# Nanobody design against a TH1 domain-containing protein

The target is a eukaryotic TH1 domain-containing protein.

Target sequence: MPIEENSENDAQNDESTDQVNATSKGDHINVLSHPSLMKIMNKQGDQLVLFADKVLKFTGSGKIKCRILLITDFAVYIVDPDTGSLKRRIALAALDKICVSELNDNFFAVVIPTEYDLLMASTRKNEILYAIKTASDYELEVVSSNRFEYNAASDLVKEIEFEEVEGGIKTRILRK

Starting nanobody (numbered sequentially, not by an antibody scheme): EVQLVESGGGLVQAGGSLRLSCVASGIFFSLLRLAWYRQPPGNERDWVATIKRERTEYADSVKGRFTVSRDNAKNTLYLQMNSLEPEDTATYYCWDKDGDIWGQGTLVTVSS

The predicted pose of the binder on its target:
């Protein structure tokens, strides 16, 4: 995936909003302007950014953290947006499946059998799912269920439940 | 978010050859799972060929006659069709499997 920048020559307005299509498609934070992200990618030799943006990550301890989710042609990266430090690198080959609800919420879980799973939320959920599926060398399964388990950490299984209620979707995360 | 545009269809005599193109707008063309399908008049769409990275597969009805390939520098998927038969008459579509995105199609008519 090429990363494209805005061109001043193409703007109809004072700021150039006309773009080559590739720049606006998945990199919502302009990875080139983040030295820490460029260092992470260069160290591994990754060449394409399929997605980059902030997401909410639900930790094993029950906290909600803002993280940068970076998806490349080889891996998924979880990065601390404040420090730029790498929290996790997950090779695409290590992904088993993605779990989602049957409802219209923003949650998804990425299942990683050799480590532990990721529960995240984003308004860009569908874009993220497309990016992971496209980047994966295998046809990655997406499983829909209004109740699913995930391994939130070593020896820590949680269950997330989704229920349609008046005014929205009620979400519960339970320790098992 | 990929857009796909087919071209290269037309009228050709039986035994002839034709090359179809499908241009993709998108930023990860080299990773796409792409396929050709065809829809004969009055029939459902039939699978023709699939390409993912370097792996290709073909329907039995076109093996040895059709070749799918792509040029990542041009974001273009090709279908080379040789030894065409009247039964190959159809609208040909390219498809992005992961996004479930179809092109508009290009008509191929093979005359006897």
């Amino acid at each position: 995936m090429p990363i494209e920048e805005n061109s001043e020559n193409d703007a109809q307005n004072d700021e150039s909003t006309d773009q080559v299509n590739a720049t606006s498609k998945g990199d919502h934070i302009n990875v080139l302007s983040h030295p820490s992200l460029m260092k992470i990618m260069n160290k591994q030799g990754d060449q394409l950014v399929l997605f980059a943006d902030k997401v909410l990550k639900f930790t094993g301890s029950g906290k909600i953290k803002c993280r940068i989710l970076l998806i490349t042609d080889f891996a998924v990266y979880i990065v601390d947006p404040d420090t730029g430090s790498l929290k996790r690198r997950i090779a695409l080959a290590a992904l088993d499946k993605i779990c989602v609800s049957e409802l219209n919420d923003n949650f998804f879980a990425v299942v990683i059998p050799t480590e532990y799973d990721l529960l995240m939320a984003s308004t860009r959920k569908n874009e993220i799912l497309y990016a992971i599926k496209t980047a994966s060398d295998y046809e990655l399964e997406v499983v829909s269920s209004n109740r699913f388990e995930y391994n939130a950490a070593s020896d820590l299984v949680k269950e997330i439940e989704f229920e349609e209620v008046e005014g929205g979707i009620k979400t519960r995360i339970l320790r098992k | 978010e990929v857009q796909l545009v087919e071209s290269g269809g037309g009228l050709v005599q039986a035994g002839g050859s034709l090359r179809l193109s499908c241009v993709a707008s998108g930023i990860f063309f080299s990773l796409l799972r792409l396929a050709w399908y065809r829809q004969p008049p009055g029939n459902e769409r039939d699978w023709v060929a699939t390409i993912k990275r370097e792996r290709t597969e073909y329907a039995d009805s076109v093996k040895g006659r059709f070749t799918v390939s792509r040029d990542n520098a041009k974001n273009t998927l090709y279908l080379q069709m040789n030894s065409l038969e009247p039964e190959d008459t159809a609208t040909y579509y390219c498809w992005d499997k992961d996004g479930d995105i179809w092109g508009q199609g290009t008509l191929v008519t093979v005359s006897s």

None of these binders has been made or assayed, so all structures and binding effects are predictions.

## Trial 1: R53S and D98L

The binder's R53, in CDR2, forms a salt bridge with target D137. D98, in CDR3, rests against target Y130 and K133 and hydrogen-bonds to K133 through its backbone. With both replaced, the modelled interface deteriorates sharply, and no reliable pose emerges. Losing either charge could be responsible.

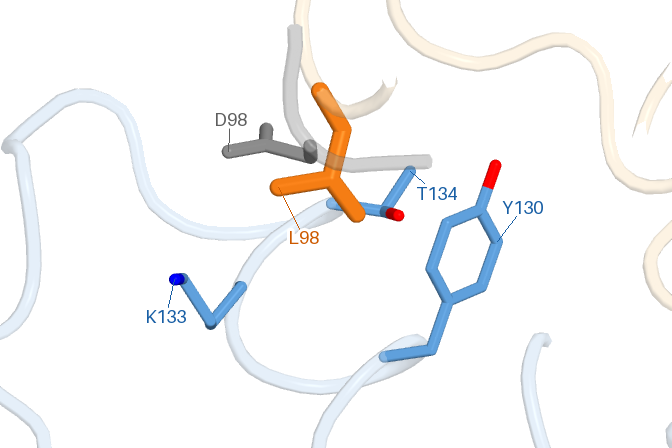
D98L near target Y130, K133 and T134, with the old side chain gray, the new one orange and target residues blue. In every panel, a dashed line is a polar contact in that particular model; the text follows the consensus of the predictions, so the two can differ.

## Trial 2: D98E

This replacement lengthens the acidic side chain lying against target Y130 and K133. The modelled interface improves, and D98E enters the baseline. E98 keeps that packing without the backbone hydrogen bond, while binder L31 gains contact with target D73. The extra methylene may bring the carboxylate within better reach of K133, and later models of the baseline show a salt bridge there.

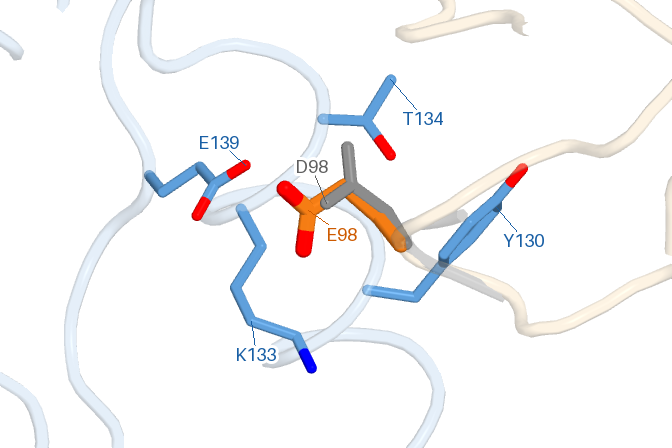
D98E beside target Y130, K133, T134 and E139.

## Trial 3: R33Y

In CDR1, R33 hydrogen-bonds to the target backbone at S136, D137 and Y138 and leans on E139. Tyrosine makes the modelled interface deteriorate badly. It only grazes E139, and a new hydrogen bond from binder R53 to the target's A135 backbone does not compensate. Arginine probably suits this loop because it can donate to several carbonyls at once.

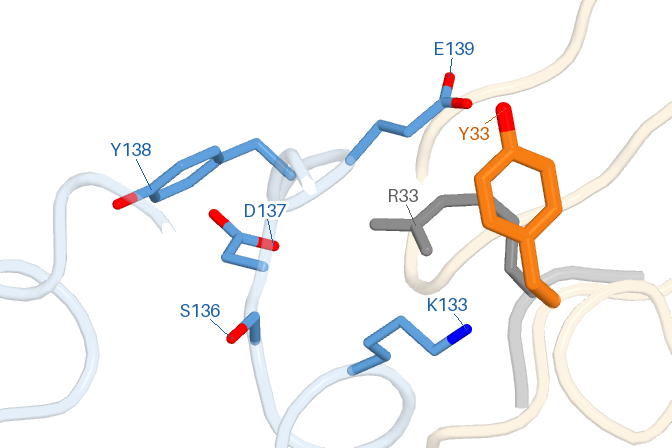
R33Y beside target K133 and S136 through E139.

## Trial 4: F28L

The CDR1 residue F28 sits against target L50, Y130 and T134. With leucine, the modelled interface improves, so F28L is carried forward. L28 retains only the L50 contact. A smaller hydrophobic group may fit more comfortably, though the contacts alone do not explain the gain.

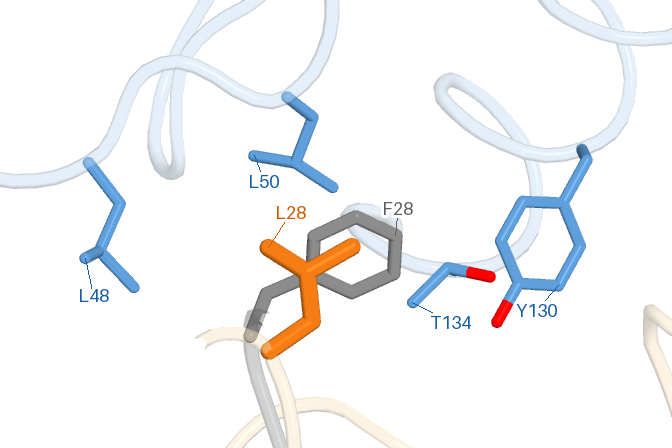
F28L among target L48, L50, Y130 and T134.

## Trial 5: R53L

Binder R53, which lies against target D137 and pairs with its charge, is now replaced alone. The modelled interface deteriorates so far that no dependable pose remains. Leucine cannot form a salt bridge, and this result, like trial 1, suggests that the pairing matters.

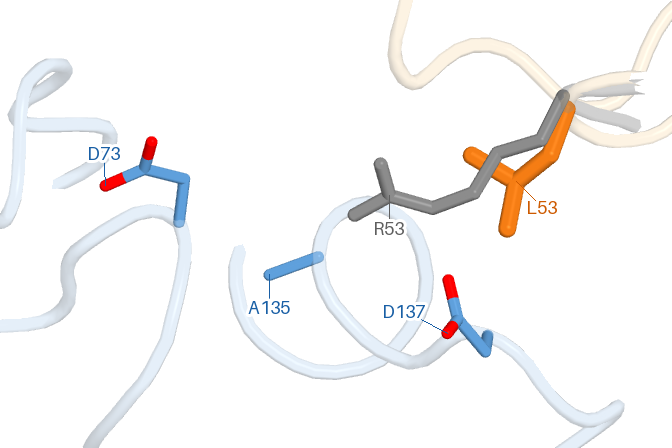
R53L laid onto the baseline pose, near target D73, A135 and D137.

## Trial 6: S30T and D96Q

S30 in CDR1 just brushes target L48, and D96 in CDR3 hydrogen-bonds to target Y130. Together, the replacements cause a severe deterioration of the modelled interface, leaving the binder's placement uncertain. Removing the carboxylate is a plausible cause, but the effects cannot be separated.

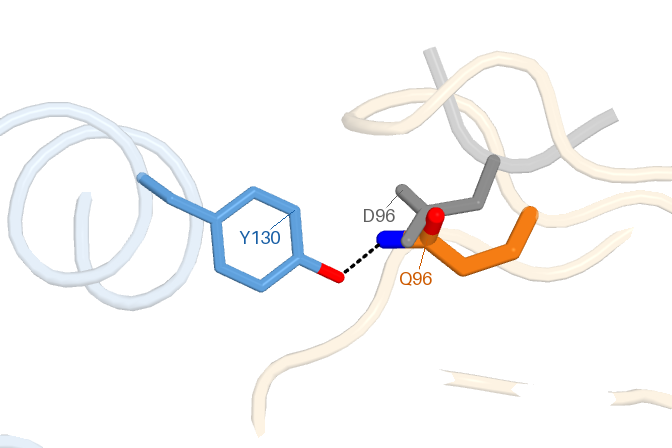
D96Q beside target Y130.

## Trial 7: E98Y

Binder E98 lies along target Y130 and K133 and forms a salt bridge with the latter, although it is also near the like-charged E139. The modelled interface deteriorates greatly with tyrosine. The ring touches Y130, K133 and T134, but the pose shifts: binder I27 leaves target S24, and binder R33 stops packing against E139. Added bulk apparently cannot stand in for the charge pair.

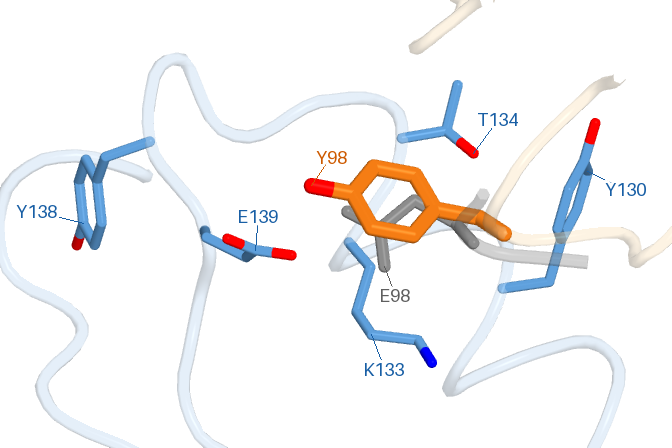
E98Y among target Y130, K133, T134, Y138 and E139.

## Trial 8: D96N

Here the binder's hydrogen-bond partner for target Y130 becomes an amide of nearly the same shape. A steep deterioration of the modelled interface follows, with no trustworthy pose. Since size hardly changes, the charged carboxylate, a stronger acceptor for a tyrosine hydroxyl, is probably what matters.

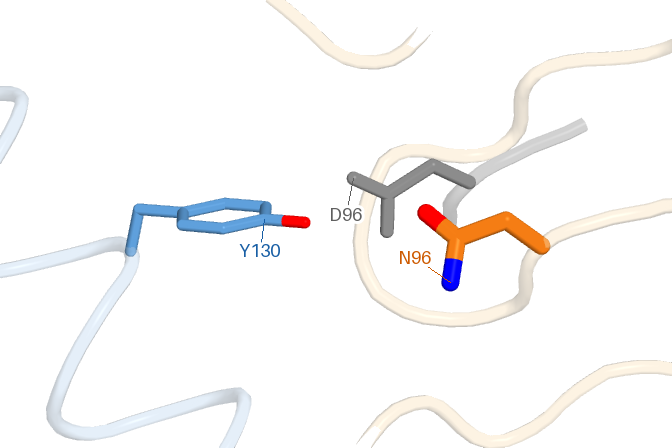
D96N beside target Y130.

## Trial 9: K97Y

K97 in CDR3 makes a salt bridge with target E139. After the replacement, the modelled interface is essentially unchanged in quality, and the baseline keeps lysine. Y97 lies against E139 and hydrogen-bonds to it, while binder R53 gains a hydrogen bond to the target's A135 backbone. These contacts seem to offset the lost charge pair.

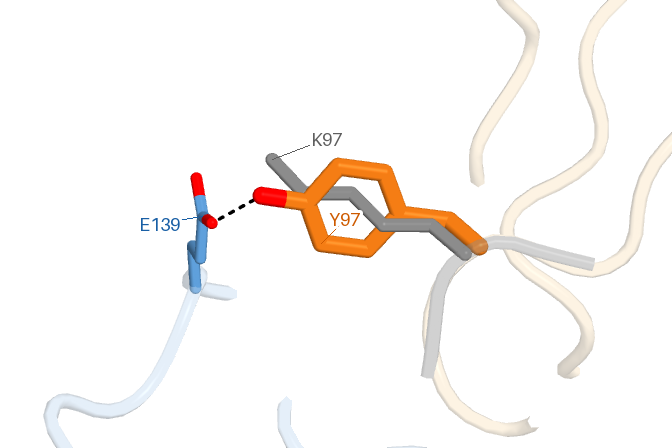
K97Y beside target E139.

## Trial 10: D96P

Proline takes the place of the binder aspartate that hydrogen-bonds to target Y130. The modelled interface deteriorates drastically, and the binder finds no convincing position. Proline's side chain cannot accept that bond, and its ring may also distort the base of CDR3.

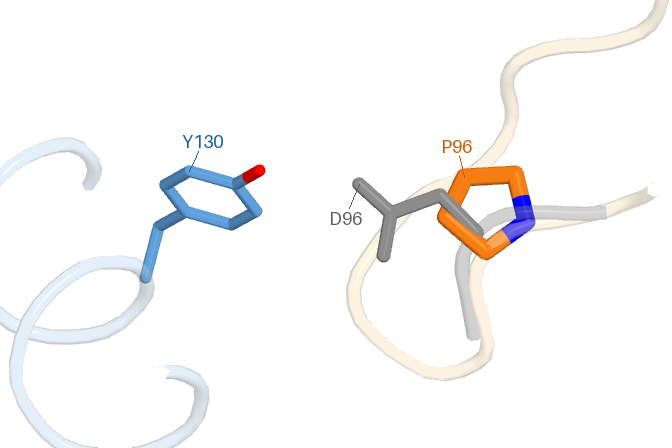
D96P laid onto the baseline pose, beside target Y130.

## Trial 11: L32Q and R55N

L32 in CDR1 makes only glancing contact with target Y130 and T134, while R55 in CDR2 hydrogen-bonds to the target's D137 backbone. This pair makes the modelled interface deteriorate heavily. Q32 hydrogen-bonds to Y130, which binder V2 now also touches, but N55 has no lasting target contact. The cost could come from releasing D137, from making position 32 polar, or from both.

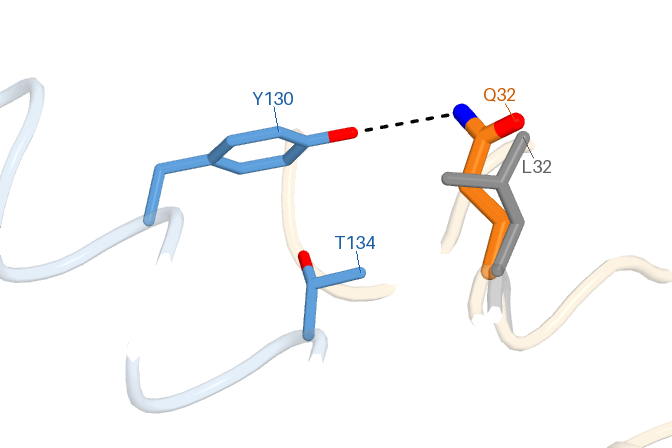
L32Q beside target Y130 and T134.

## Trial 12: E98G

Glycine removes the binder side chain that rests on target Y130 and pairs with K133. The modelled interface deteriorates severely, with no credible pose. Both packing and charge are gone, and CDR3 may be more flexible. Any relief from repulsion by target E139 seems too small to compensate.

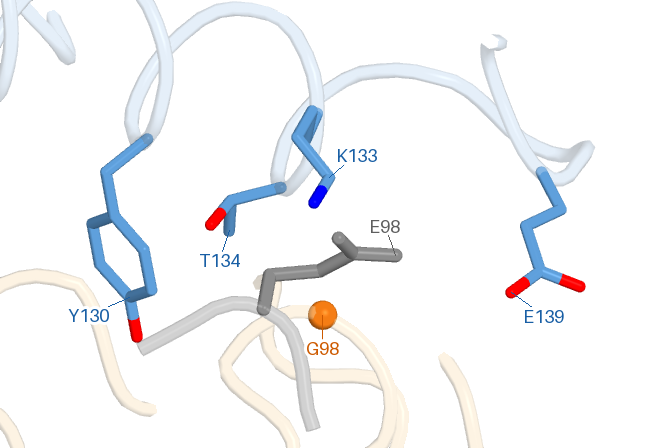
E98G near target Y130, K133, T134 and E139.

## Trial 13: I27N and S30R

In CDR1, I27 rests against target T23 and S24, and S30 skims target L48. The modelled interface improves, and both replacements join the baseline.

N27 hydrogen-bonds to the T23 backbone while staying against S24, and R30 forms a salt bridge with target D73. Binder L28 takes up the L48 contact that L31 loses, and binder R33 gains a salt bridge with target E139. The new polar pairings plausibly help, but neither replacement is tried alone.

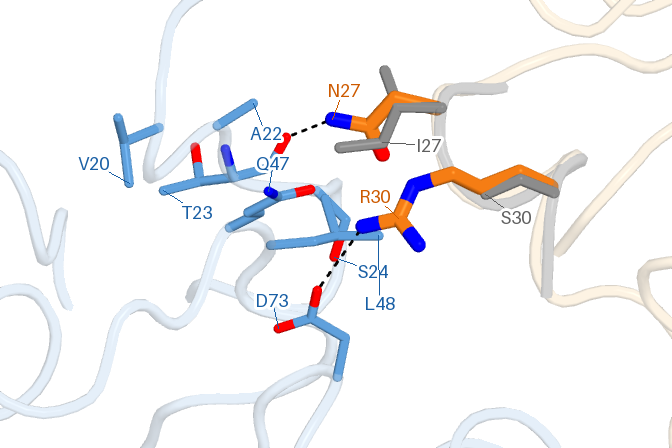
I27N and S30R near target T23, S24, L48 and D73.

## Trial 14: D96S

This replacement offers target Y130 a short, neutral hydroxyl in place of the binder carboxylate it bonds to. The deterioration of the modelled interface is large, and no pose is well supported. As with glutamine, asparagine and proline, the likely problem is the missing charged acceptor.

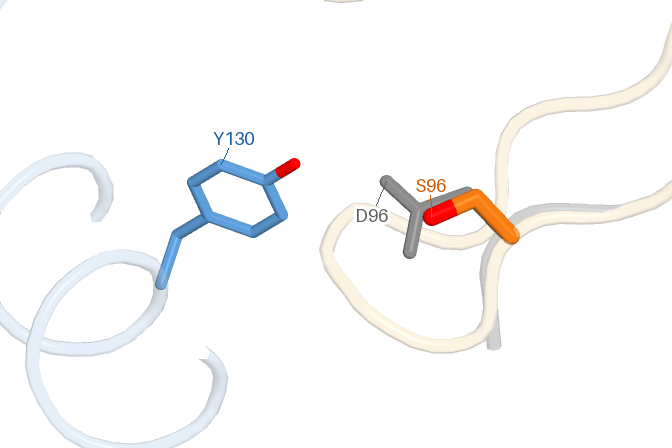
D96S laid onto the baseline pose, beside target Y130.

## Trial 15: L31Y

L31 in CDR1 nestles against target L50 and D73. With tyrosine, the modelled interface deteriorates. Y31 touches L48, D73 and T134 and hydrogen-bonds to D73, but leaves L50. Binder R30 loses its salt bridge with D73, and L28 its contact with L48, suggesting that the ring competes with its own neighbours.

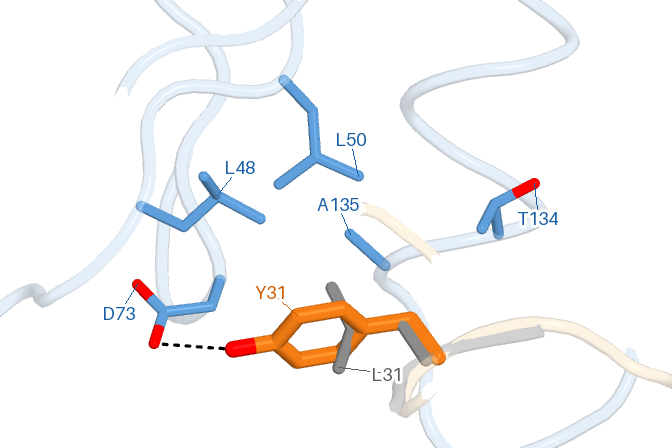
L31Y among target L48, L50, D73, T134 and A135.

## Trial 16: N27I and L31F

Binder N27 hydrogen-bonds to the target's T23 backbone and touches S24, while L31 contacts target L50 and D73. Replacing both makes the modelled interface deteriorate substantially.

I27 spreads over target A22, T23, S24 and L48 without the hydrogen bond. F31, like Y31, leaves L50 for L48, D73 and T134. Binder R33 gains hydrogen bonds to the backbone of target K133 and S136 but loses its E139 salt bridge. An aromatic ring may again fit poorly at 31, though the reversion at 27 could contribute.

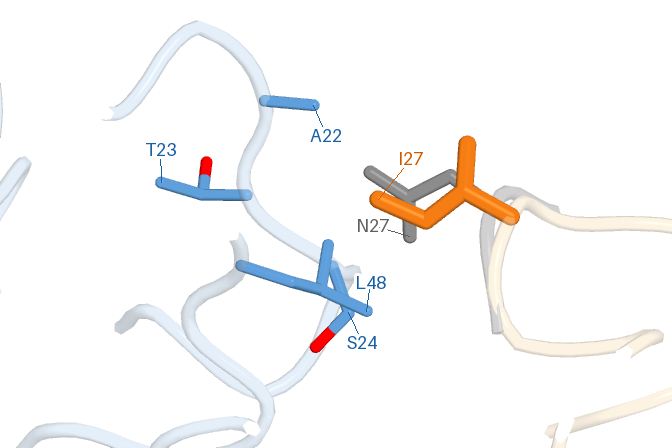
N27I beside target A22, T23, S24 and L48.

## Trial 17: G99R

G99 in CDR3 has only marginal contact with target Y130. Arginine brings a major deterioration of the modelled interface and no reliable pose. So slight a contact explains little, but the loop may need glycine's small size or backbone freedom.

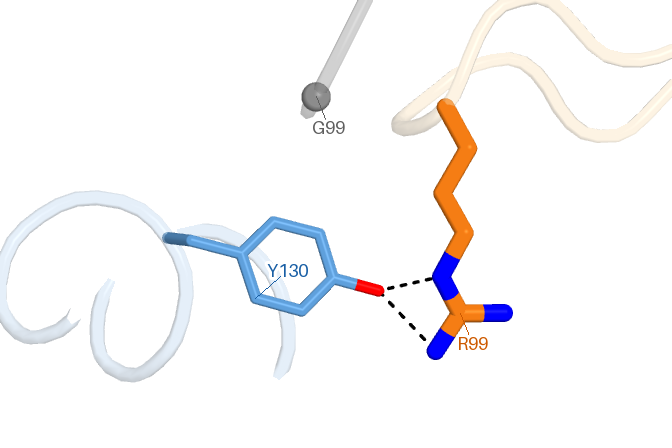
G99R beside target Y130.

## The best design

The baseline from trial 13 is the best overall, carrying I27N, F28L, S30R and D98E. Its interface is predicted with confidence and is much improved over the starting model.

Final sequence: EVQLVESGGGLVQAGGSLRLSCVASGNLFRLLRLAWYRQPPGNERDWVATIKRERTEYADSVKGRFTVSRDNAKNTLYLQMNSLEPEDTATYYCWDKEGDIWGQGTLVTVSS

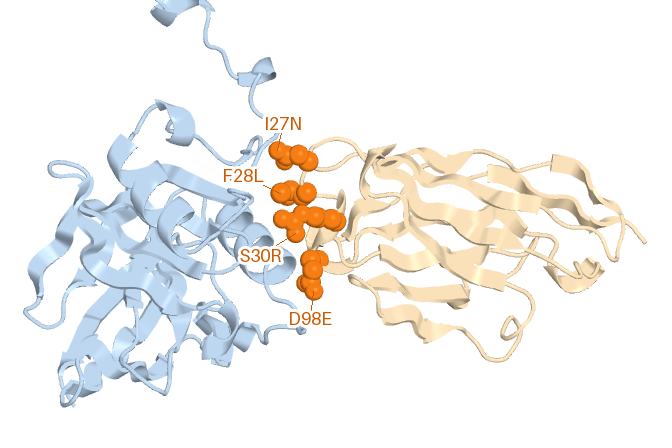
The final complex, with the target pale blue, the binder pale orange and side chains that differ from the start as orange spheres.

## What this target wants

Along the target's Y130–T134 helix, the predictions favor acidic CDR3 residues: aspartate at binder position 96 to bond with Y130, and glutamate at 98 to pack against Y130 and pair with K133.

At the target's S136–E139 loop, they favor positive hydrogen-bond donors. Binder R33 engages the backbone and E139, and R53 pairs with D137. Binder K52 and R55 also bond to the backbone in this region, though neither is varied alone. Position 97 accepts lysine or tyrosine opposite E139.

Around target L48 and L50, the models prefer leucine to aromatic rings at binder positions 28 and 31. Nearby, they favor the combination of N27 against the target's T23 backbone and R30 opposite D73.

The predictions argue against neutral residues at binder positions 96 and 98, removing arginine at 33 or 53, arginine in place of G99, and bulky additions that gain contacts at the expense of existing salt bridges.